The target is an SRPBCC domain-containing protein from Bacillales.

Target sequence: MITKNSAQEFTLQLSNTYPVKKEKVFHAWTKPEQLEQWWGPEGFKTTIDEMNVEVNGSYKFNMHAPDGSVHVVGGQYLEITPNDQLVFTWKWDNHEADFPITKVTVDFLETEEGTKVTIHHTGLPSEESAQHHTHGWTSFLEVTLETYLQK

Starting nanobody (VHH), numbered sequentially: DVQLVESGGGLVQPGGSLRLSCAASGFTFRTYTMGWFRQAPGKEREFIGAISGRGGTTWYAYSEKGRFTISRDNSKNTLYLQMNSLRPEDTAVYYCAALSYSFDGLYVVHYWGQGTLVTVSS

Predicted starting complex, target first:
């Protein structure tokens, strides 16, 4: 859900549960050959320019839309707890726009039903931006990642 | 053959309500974000809002706050637009669309419907 703190900063939270072990889900988020198979909204194809999965390592993903447009996101990994958590920055790189550097925390929790993935995305600059990112993350968690993990 | 067929348009008095439907075929409806657009005479086609494939997330254009509701029934491959408190400026051809929504608010429309006319007049 979307919340606003006293610093005028917006936060979103989403979760979904997958009937697989957390190691498998963590690998899907940290292995380039796996991530590129599910990263992006339905119908997009992702290419990876950089993915150095280590603290202070950089990443840069190009999401190719069917209309030929390219949406580029990048950042740095801030924290990596194997199989439990990823924390990384998030900034849109293919625009001169005023989009700030934001932060994403991904938690991988073992449950009775499998693995619950929870996304906290903080530092979003407006309610509209938080709504757009909620829609994008929903596509990831409920469609593309879910489809990938069920193969 | 992909088809999006809108229905439910017509003449309605100001203050009235109307429910539009969009019947989809030829693609896997439940995996697509679906949206509504409209085009008033002499104006550019404008985005109204969208709903995720599972229907759990909706997004509306800033200008359409509070009067319109988008829903879907994946068992019937049907998208809906409930319009309340209609005004003469809502007169337009209404289009449904299958689209992909990016994080930065951009849309890529994969398929367009043919449109249904809504006229709001007394």
């Amino acid at each position: 859900m979307i919340t606003k703190n006293s610093a005028q900063e917006f936060t979103l939270q989403l979760s979904n549960t997958y009937p697989v072990k957390k190691e498998k889900v963590f690998h899907a988020w940290t292995k380039p050959e796996q991530l590129e198979q599910w990263w992006g909204p339905e119908g997009f194809k992702t290419t990876i320019d950089e993915m150095n999965v280590e603290v202070n390592g950089s990443y840069k993903f190009n999401m190719h839309a069917p209309d030929g447009s390219v949406h580029v996101v990048g950042g740095q990994y801030l924290e990596i707890t194997p199989n439990d958590q990823l924390v990384f920055t998030w900034k849109w790189d293919n625009h001169e726009a005023d989009f700030p550097i934001t932060k994403v925390t991904v938690d991988f929790l073992e449950t009775e039903e499998g693995t619950k993935v929870t996304i906290h995305h903080t530092g979003l600059p407006s309610e509209e931006s938080a709504q757009h990112h909620t829609h994008g993350w929903t596509s990831f968690l409920e469609v593309t990642l879910e489809t990938y993990l069920q193969k | 053959d992909v088809q999006l067929v809108e229905s439910g348009g017509g003449l309605v008095q100001p203050g009235g309500s109307l429910r539009l439907s969009c019947a989809a075929s030829g693609f896997t409806f439940r995996t697509y974000t679906m949206g509504w657009f409209r085009q008033a005479p002499g104006k550019e086609r404008e985005f109204i809002g969208a709903i995720s494939g599972r229907g759990g997330t909706t997004w509306y254009a800033y200008s359409e706050k509070g009067r319109f509701t988008i829903s879907r029934d994946n068992s019937k491959n049907t998208l809906y637009l409930q319009m309340n408190s209609l005004r003469p400026e809502d007169t337009a051809v209404y289009y449904c669309a299958a689209l992909s929504y990016s994080f930065d608010g951009l849309y890529v429309v994969h398929y367009w419907g043919q449109g249904t006319l809504v006229t709001v007049s007394s």

All structures and binding effects described here are computational predictions, not experimental measurements.

Y32F/L106H is predicted to be helpful and becomes the baseline. The starting nanobody has no reliable placement on the target. In the variant, F32 in CDR1 rests against target E42, while H106 in CDR3 hydrogen-bonds to target D67 and lies against H71. Histidine plausibly suits this polar patch better than leucine, though either mutation could account for the gain.

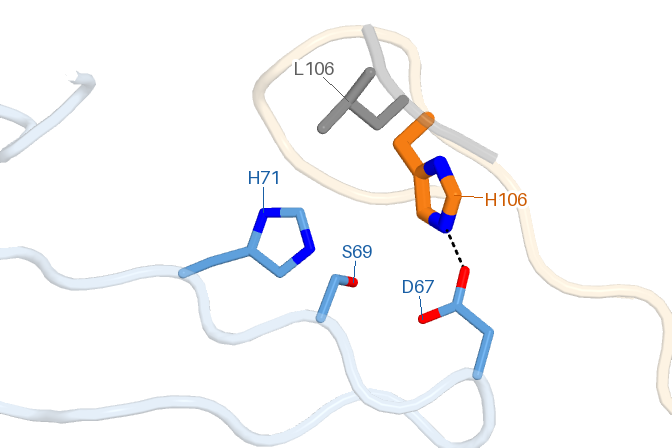
L106H beside target D67, S69 and H71, with the old side chain gray, the new one orange and target residues blue. Throughout, dashed lines are the polar contacts of just the one model drawn; some don't hold up in repeat predictions, and the text doesn't count them.

F103Y/G105V is predicted to be very harmful, and the baseline stays. In CDR3, F103 sits among target W90, W92, H133, G136, W137 and F140, and G105 grazes target H132. With both mutations, the nanobody no longer docks convincingly. An added hydroxyl may fit poorly in this aromatic pocket, or valine may restrict the loop.

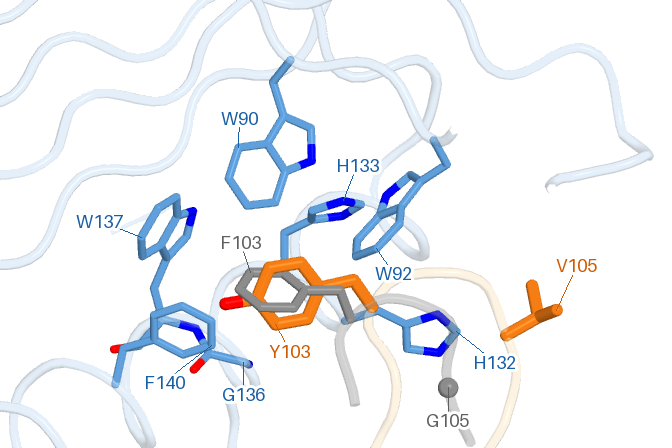
F103Y/G105V with target W90, W92, H132, H133, W137 and F140.

Y101M, in CDR3, is predicted to be helpful and is carried forward. Tyrosine contacts target H132 and H135, whereas methionine keeps only H135. Binder W59 also loses its hydrogen bond to that histidine. A flexible side chain may fit more easily against this helix, but the contacts alone do not explain the gain.

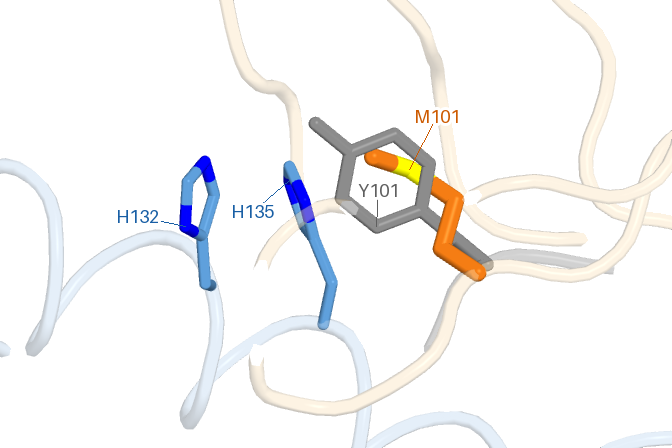
Y101M next to target H132 and H135.

The pair G56R/F103T is predicted to be helpful, so both mutations join the baseline. G56 in CDR2 has no stable partner, while arginine reaches target E142 to form a salt bridge. T103 keeps most of phenylalanine's pocket contacts, loses target W90 and adds a hydrogen bond between its backbone and that of target H133. Binder S100 also gains contact with target F44, and binder D104 with target H71 and W92. The benefit could come from charge pairing, a better-seated CDR3 or both.

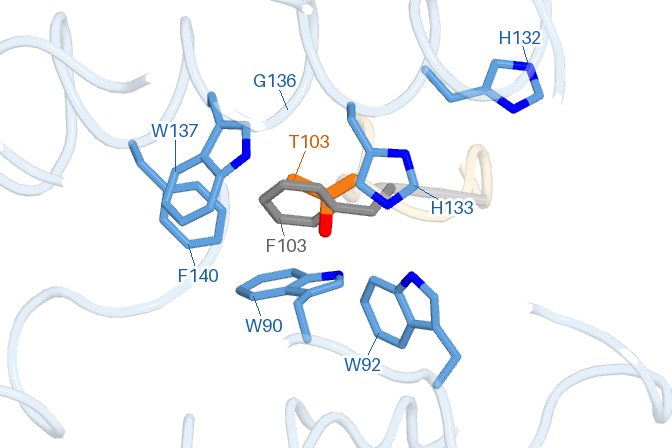
F103T among target W90, W92, H133, G136, W137 and F140.

T33V is predicted to be harmful and is dropped. T33 in CDR1 lightly touches target H135, and valine makes no lasting contact. The two side chains are similar in shape, which suggests that the threonine hydroxyl is useful near this histidine.

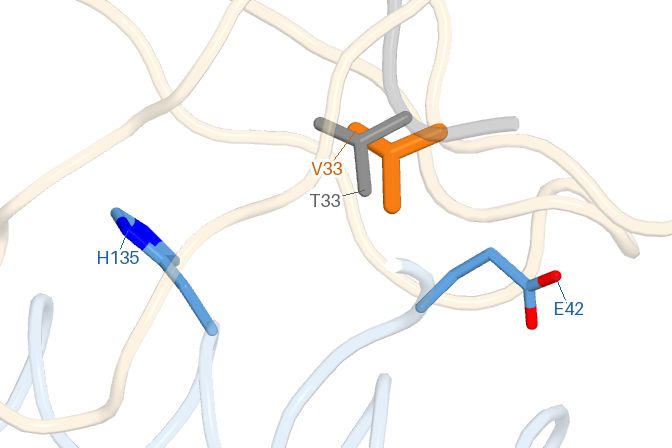
T33V with target E42 and H135.

In CDR2, S52Y is predicted to be strongly harmful and is not kept. Serine only brushes target H135, T138 and E142. Tyrosine hydrogen-bonds to the target H135 backbone and presses against H135, T138, S139 and V143. Binder T33 and R54 gain hydrogen bonds to target E42 and Q150, respectively, but R54 loses target N16 and E142, and binder R56 loses its salt bridge. The bulky ring seems to win its contacts at the expense of more valuable ones.

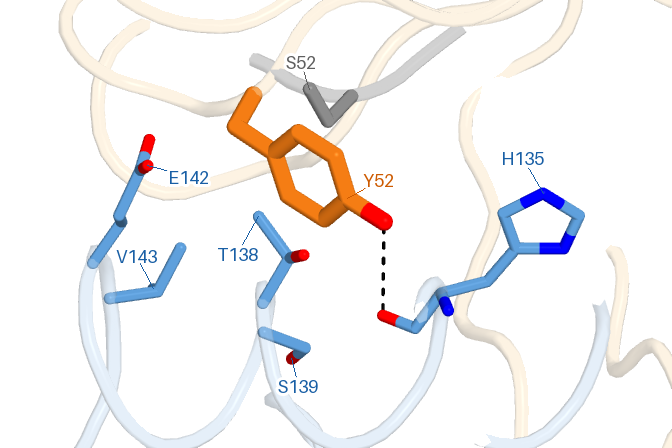
S52Y against target H135, T138, S139, E142 and V143.

T103G is predicted to be helpful and gives a new baseline. Glycine gives up threonine's packing against target W92, H133, G136, W137 and F140, retaining a backbone hydrogen bond to H133. Binder S100 also loses contact with target F44. These losses do not explain the improvement, although glycine may let CDR3 take a less strained shape.

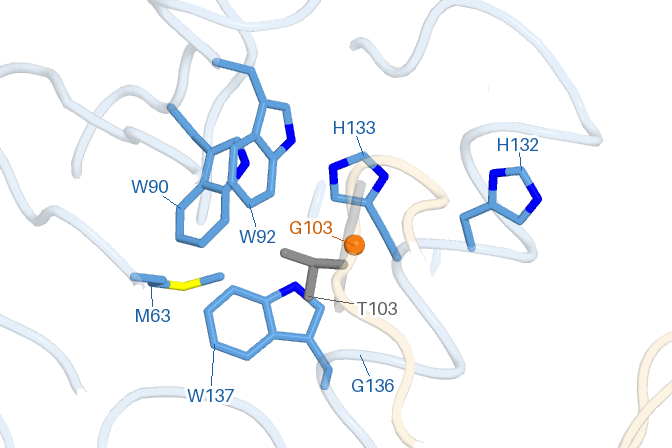
T103G near target M63, W90, W92, H133, G136 and W137.

Together, T31R/H106D are predicted to be very harmful, leaving the baseline unchanged. T31 in CDR1 skims target E42 and V143, while arginine hydrogen-bonds to target T147. Binder H106, by now hydrogen-bonded to both target D67 and S69, loses both bonds as aspartate and keeps only its contact with target H71. Repulsion from D67 is a likely cause, though a cost from T31R cannot be excluded.

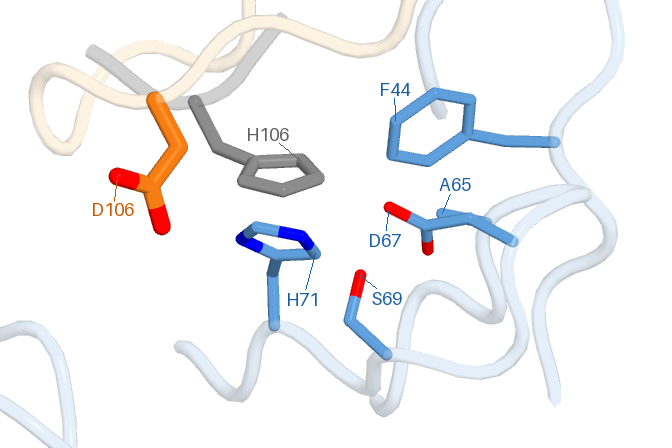
H106D beside target D67, S69 and H71.

G103D is predicted to be severely harmful, so glycine stays. The backbone hydrogen bond to target H133 disappears, and aspartate makes only a glancing contact with target H71. The nanobody shifts, forming some new contacts, but its R54 parts from target N16 and E142 and its S100 from the target E42 backbone. The aromatic pocket probably cannot accommodate a buried charge.

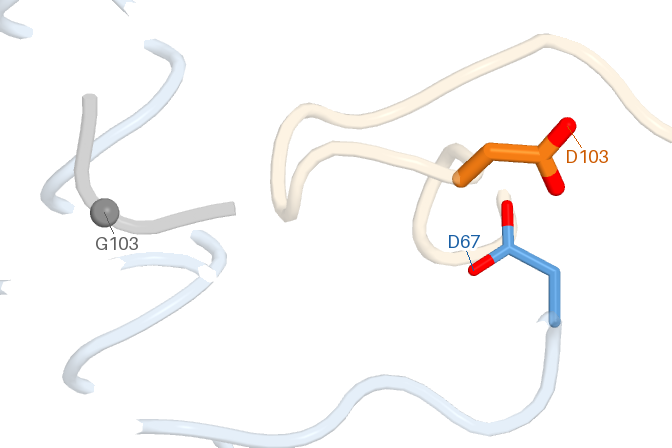
G103D near target D67, with the old binder laid onto the new pose.

The CDR3 variant D104L/H106A is predicted to be very harmful and is discarded. Leucine preserves the packing of D104 against target H71, W92 and H95, but cannot reproduce its hydrogen bonds to the two histidines. A106 loses the bonds to target D67 and S69 and hardly reaches H71, and binder V108 loses D67 too. This surface appears to need polar partners as well as a matching shape.

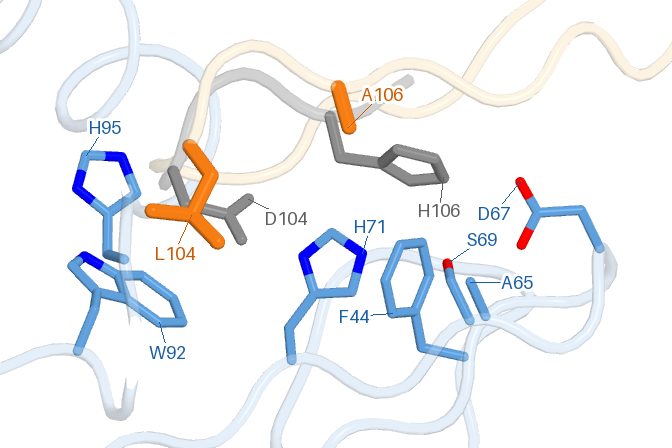
D104L/H106A with target D67, S69, H71, W92 and H95.

R54F/D104Y is predicted to be highly harmful and is not adopted. In the baseline, R54 in CDR2 hydrogen-bonds to target N16, lies along E142 and forms a salt bridge with E146, while binder D104 bonds to target H71 and H95. The variant has no dependable binding pose. Replacing two charged anchors with bulky rings probably removes too much polar pairing, but their shares cannot be separated.

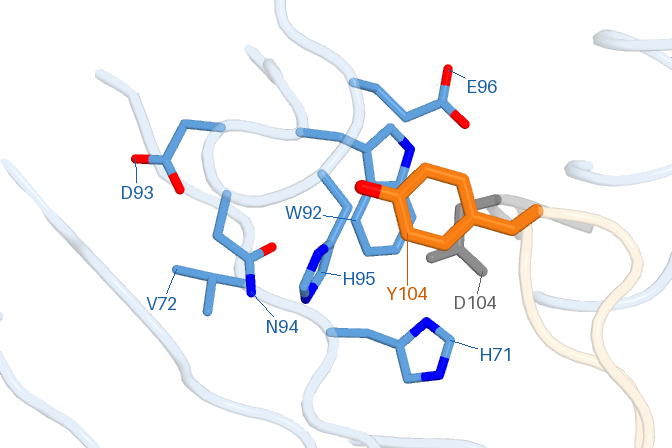
D104Y near target H71, W92 and H95.

S102T is predicted to be harmless, with no clear benefit, so the baseline keeps serine. Both residues rest against target F44 from CDR3, and threonine also reaches target P41, while binder V108 loses contact with target D67. There seems to be room for an extra methyl group, but little to gain from it.

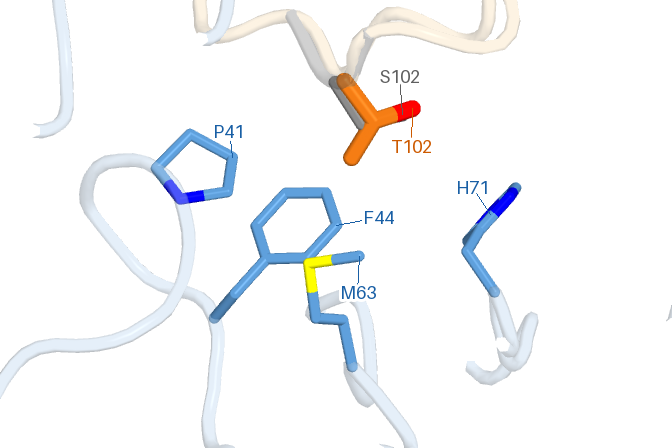
S102T next to target P41 and F44.

The variant R54K/V108L is predicted to be harmful and is set aside. Lysine retains the contact with target E142 and the salt bridge with E146, but the hydrogen bond to target N16 passes to binder R56. In CDR3, L108 keeps valine's contacts with target P66 and D67 and loses F44. Arginine's broader hydrogen-bonding group, valine's compact shape or both may matter.

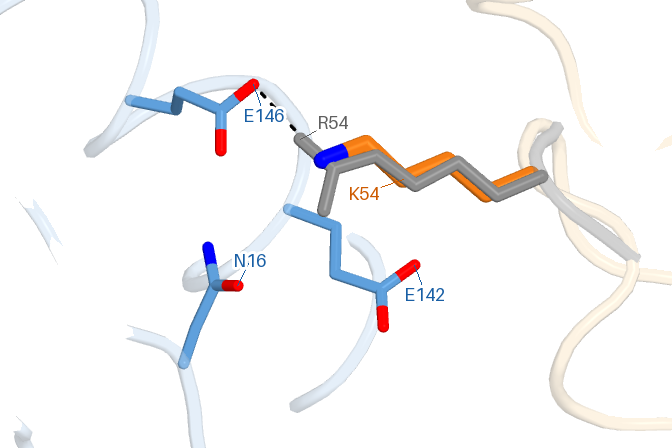
R54K with target N16, E142 and E146.

S52L/H106A is predicted to be very harmful, and neither mutation is kept. Leucine trades serine's light contacts for packing against target H135. Binder R54 gains a salt bridge with target E142 but loses its bond to N16. Alanine again removes the hydrogen bonds to target D67 and S69. Crowding in CDR2 and lost polar contacts in CDR3 could each contribute.

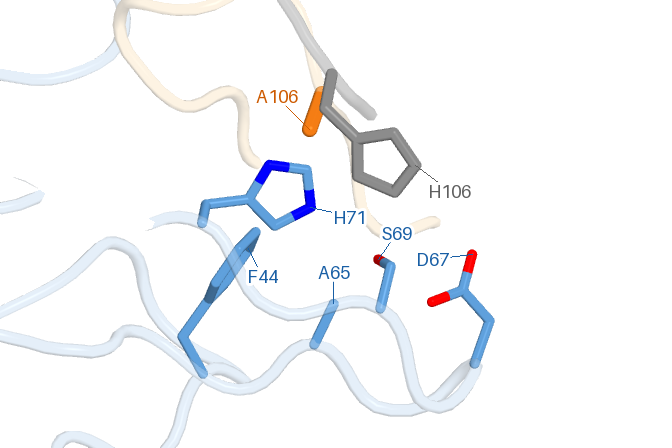
H106A beside target D67, S69 and H71.

Combining S52Q/V108L is predicted to be strongly harmful, and the baseline holds. Unlike serine, glutamine hydrogen-bonds to both the backbone and side chain of target H135, and it fits closely against H135 and T138. Here L108 keeps target F44 and P66 but loses D67, and binder H106 loses its bond to target S69. The result is consistent with limited room at binder position 52, although V108L may share the cost.

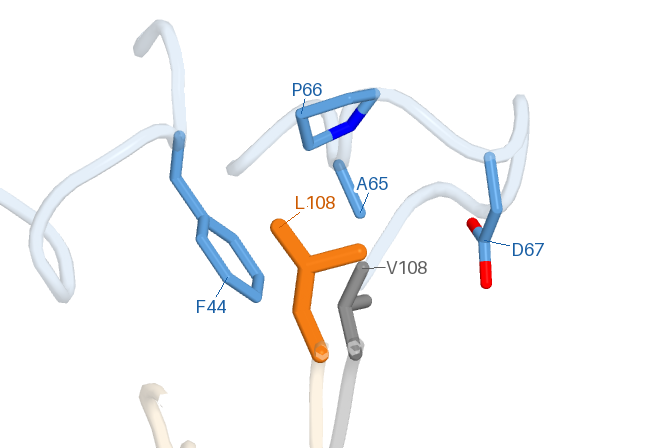
V108L against target F44, A65, P66 and D67.

In CDR1, T31I is predicted to be harmless but no improvement, and it is not carried forward. Threonine makes faint contact with target E42 and V143, and isoleucine only with V143. Binder D104 also stops packing against target H95. Position 31 appears to lie at the rim of the interface, where this swap matters little.

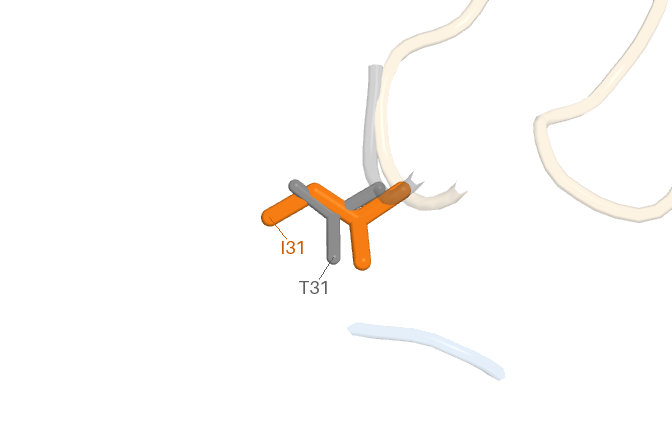
T31I, with no target residue close enough to be drawn.

H106S is predicted to be harmful, so histidine remains. Serine forms a hydrogen bond to target H71 in place of histidine's bonds to target D67 and S69 and its packing against H71. Binder D104 and V108 also lose packing against target H95 and D67, respectively. As a single mutation, this suggests that polarity alone is insufficient and that histidine's reach and ring matter.

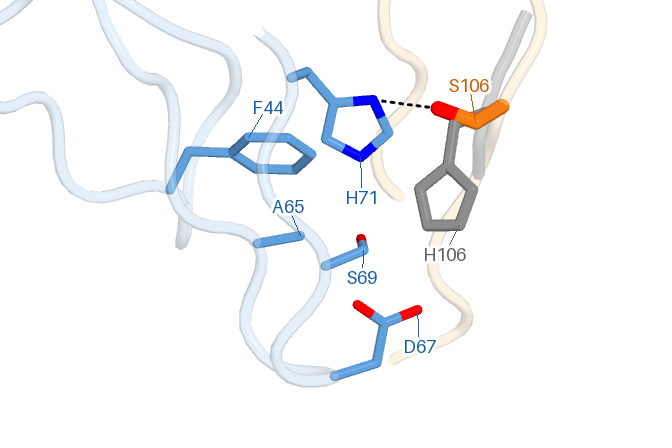
H106S near target D67, S69 and H71.

The best design overall is the baseline established by T103G. It carries Y32F/G56R/Y101M/F103G/L106H relative to the start, is predicted to bind far better, and has a confidently modelled interface.

Final sequence: DVQLVESGGGLVQPGGSLRLSCAASGFTFRTFTMGWFRQAPGKEREFIGAISGRGRTTWYAYSEKGRFTISRDNSKNTLYLQMNSLRPEDTAVYYCAALSMSGDGHYVVHYWGQGTLVTVSS

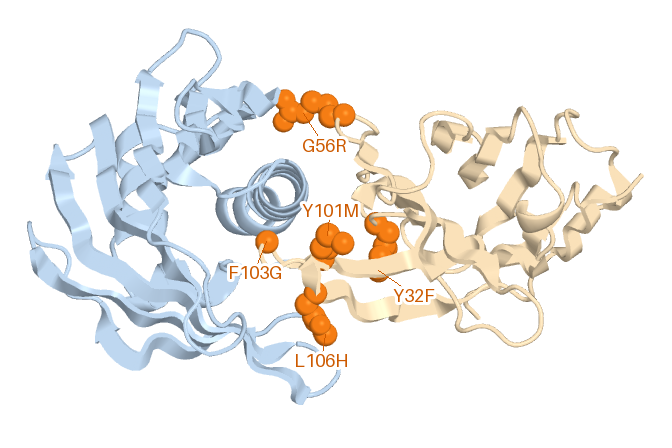
The final complex, with the target pale blue, the binder pale orange and side chains that differ from the start as orange spheres.

Against this target, the predictions favor polar anchors in both CDR2 and CDR3. In CDR2, arginines suit the acidic face of a target helix: R54 pairs with target E146 and bonds to N16, while R56 pairs with target E142 and bonds to the S15 backbone. In CDR3, they favor aspartate at 104 for target H71 and H95, and histidine at 106 for target D67 and S69. Glycine is preferred at 103, bonding to target H133 through its backbone, even though larger residues fill more of the aromatic pocket.

Around these anchors, binder T33, W59 and M101 gather on target H135, with a hydroxyl favored at 33 and methionine over tyrosine at 101. Binder T57 rests on target T134, and binder S100 bonds to the target E42 backbone. Compact residues, serine or threonine at 102 and valine at 108, cover target F44.

The predictions argue against enlarging binder S52, putting aspartate at 103, replacing T33 with valine, or giving up the hydrogen bonds of R54, D104 and H106. They favor preserving this polar network over adding contacts that disturb it.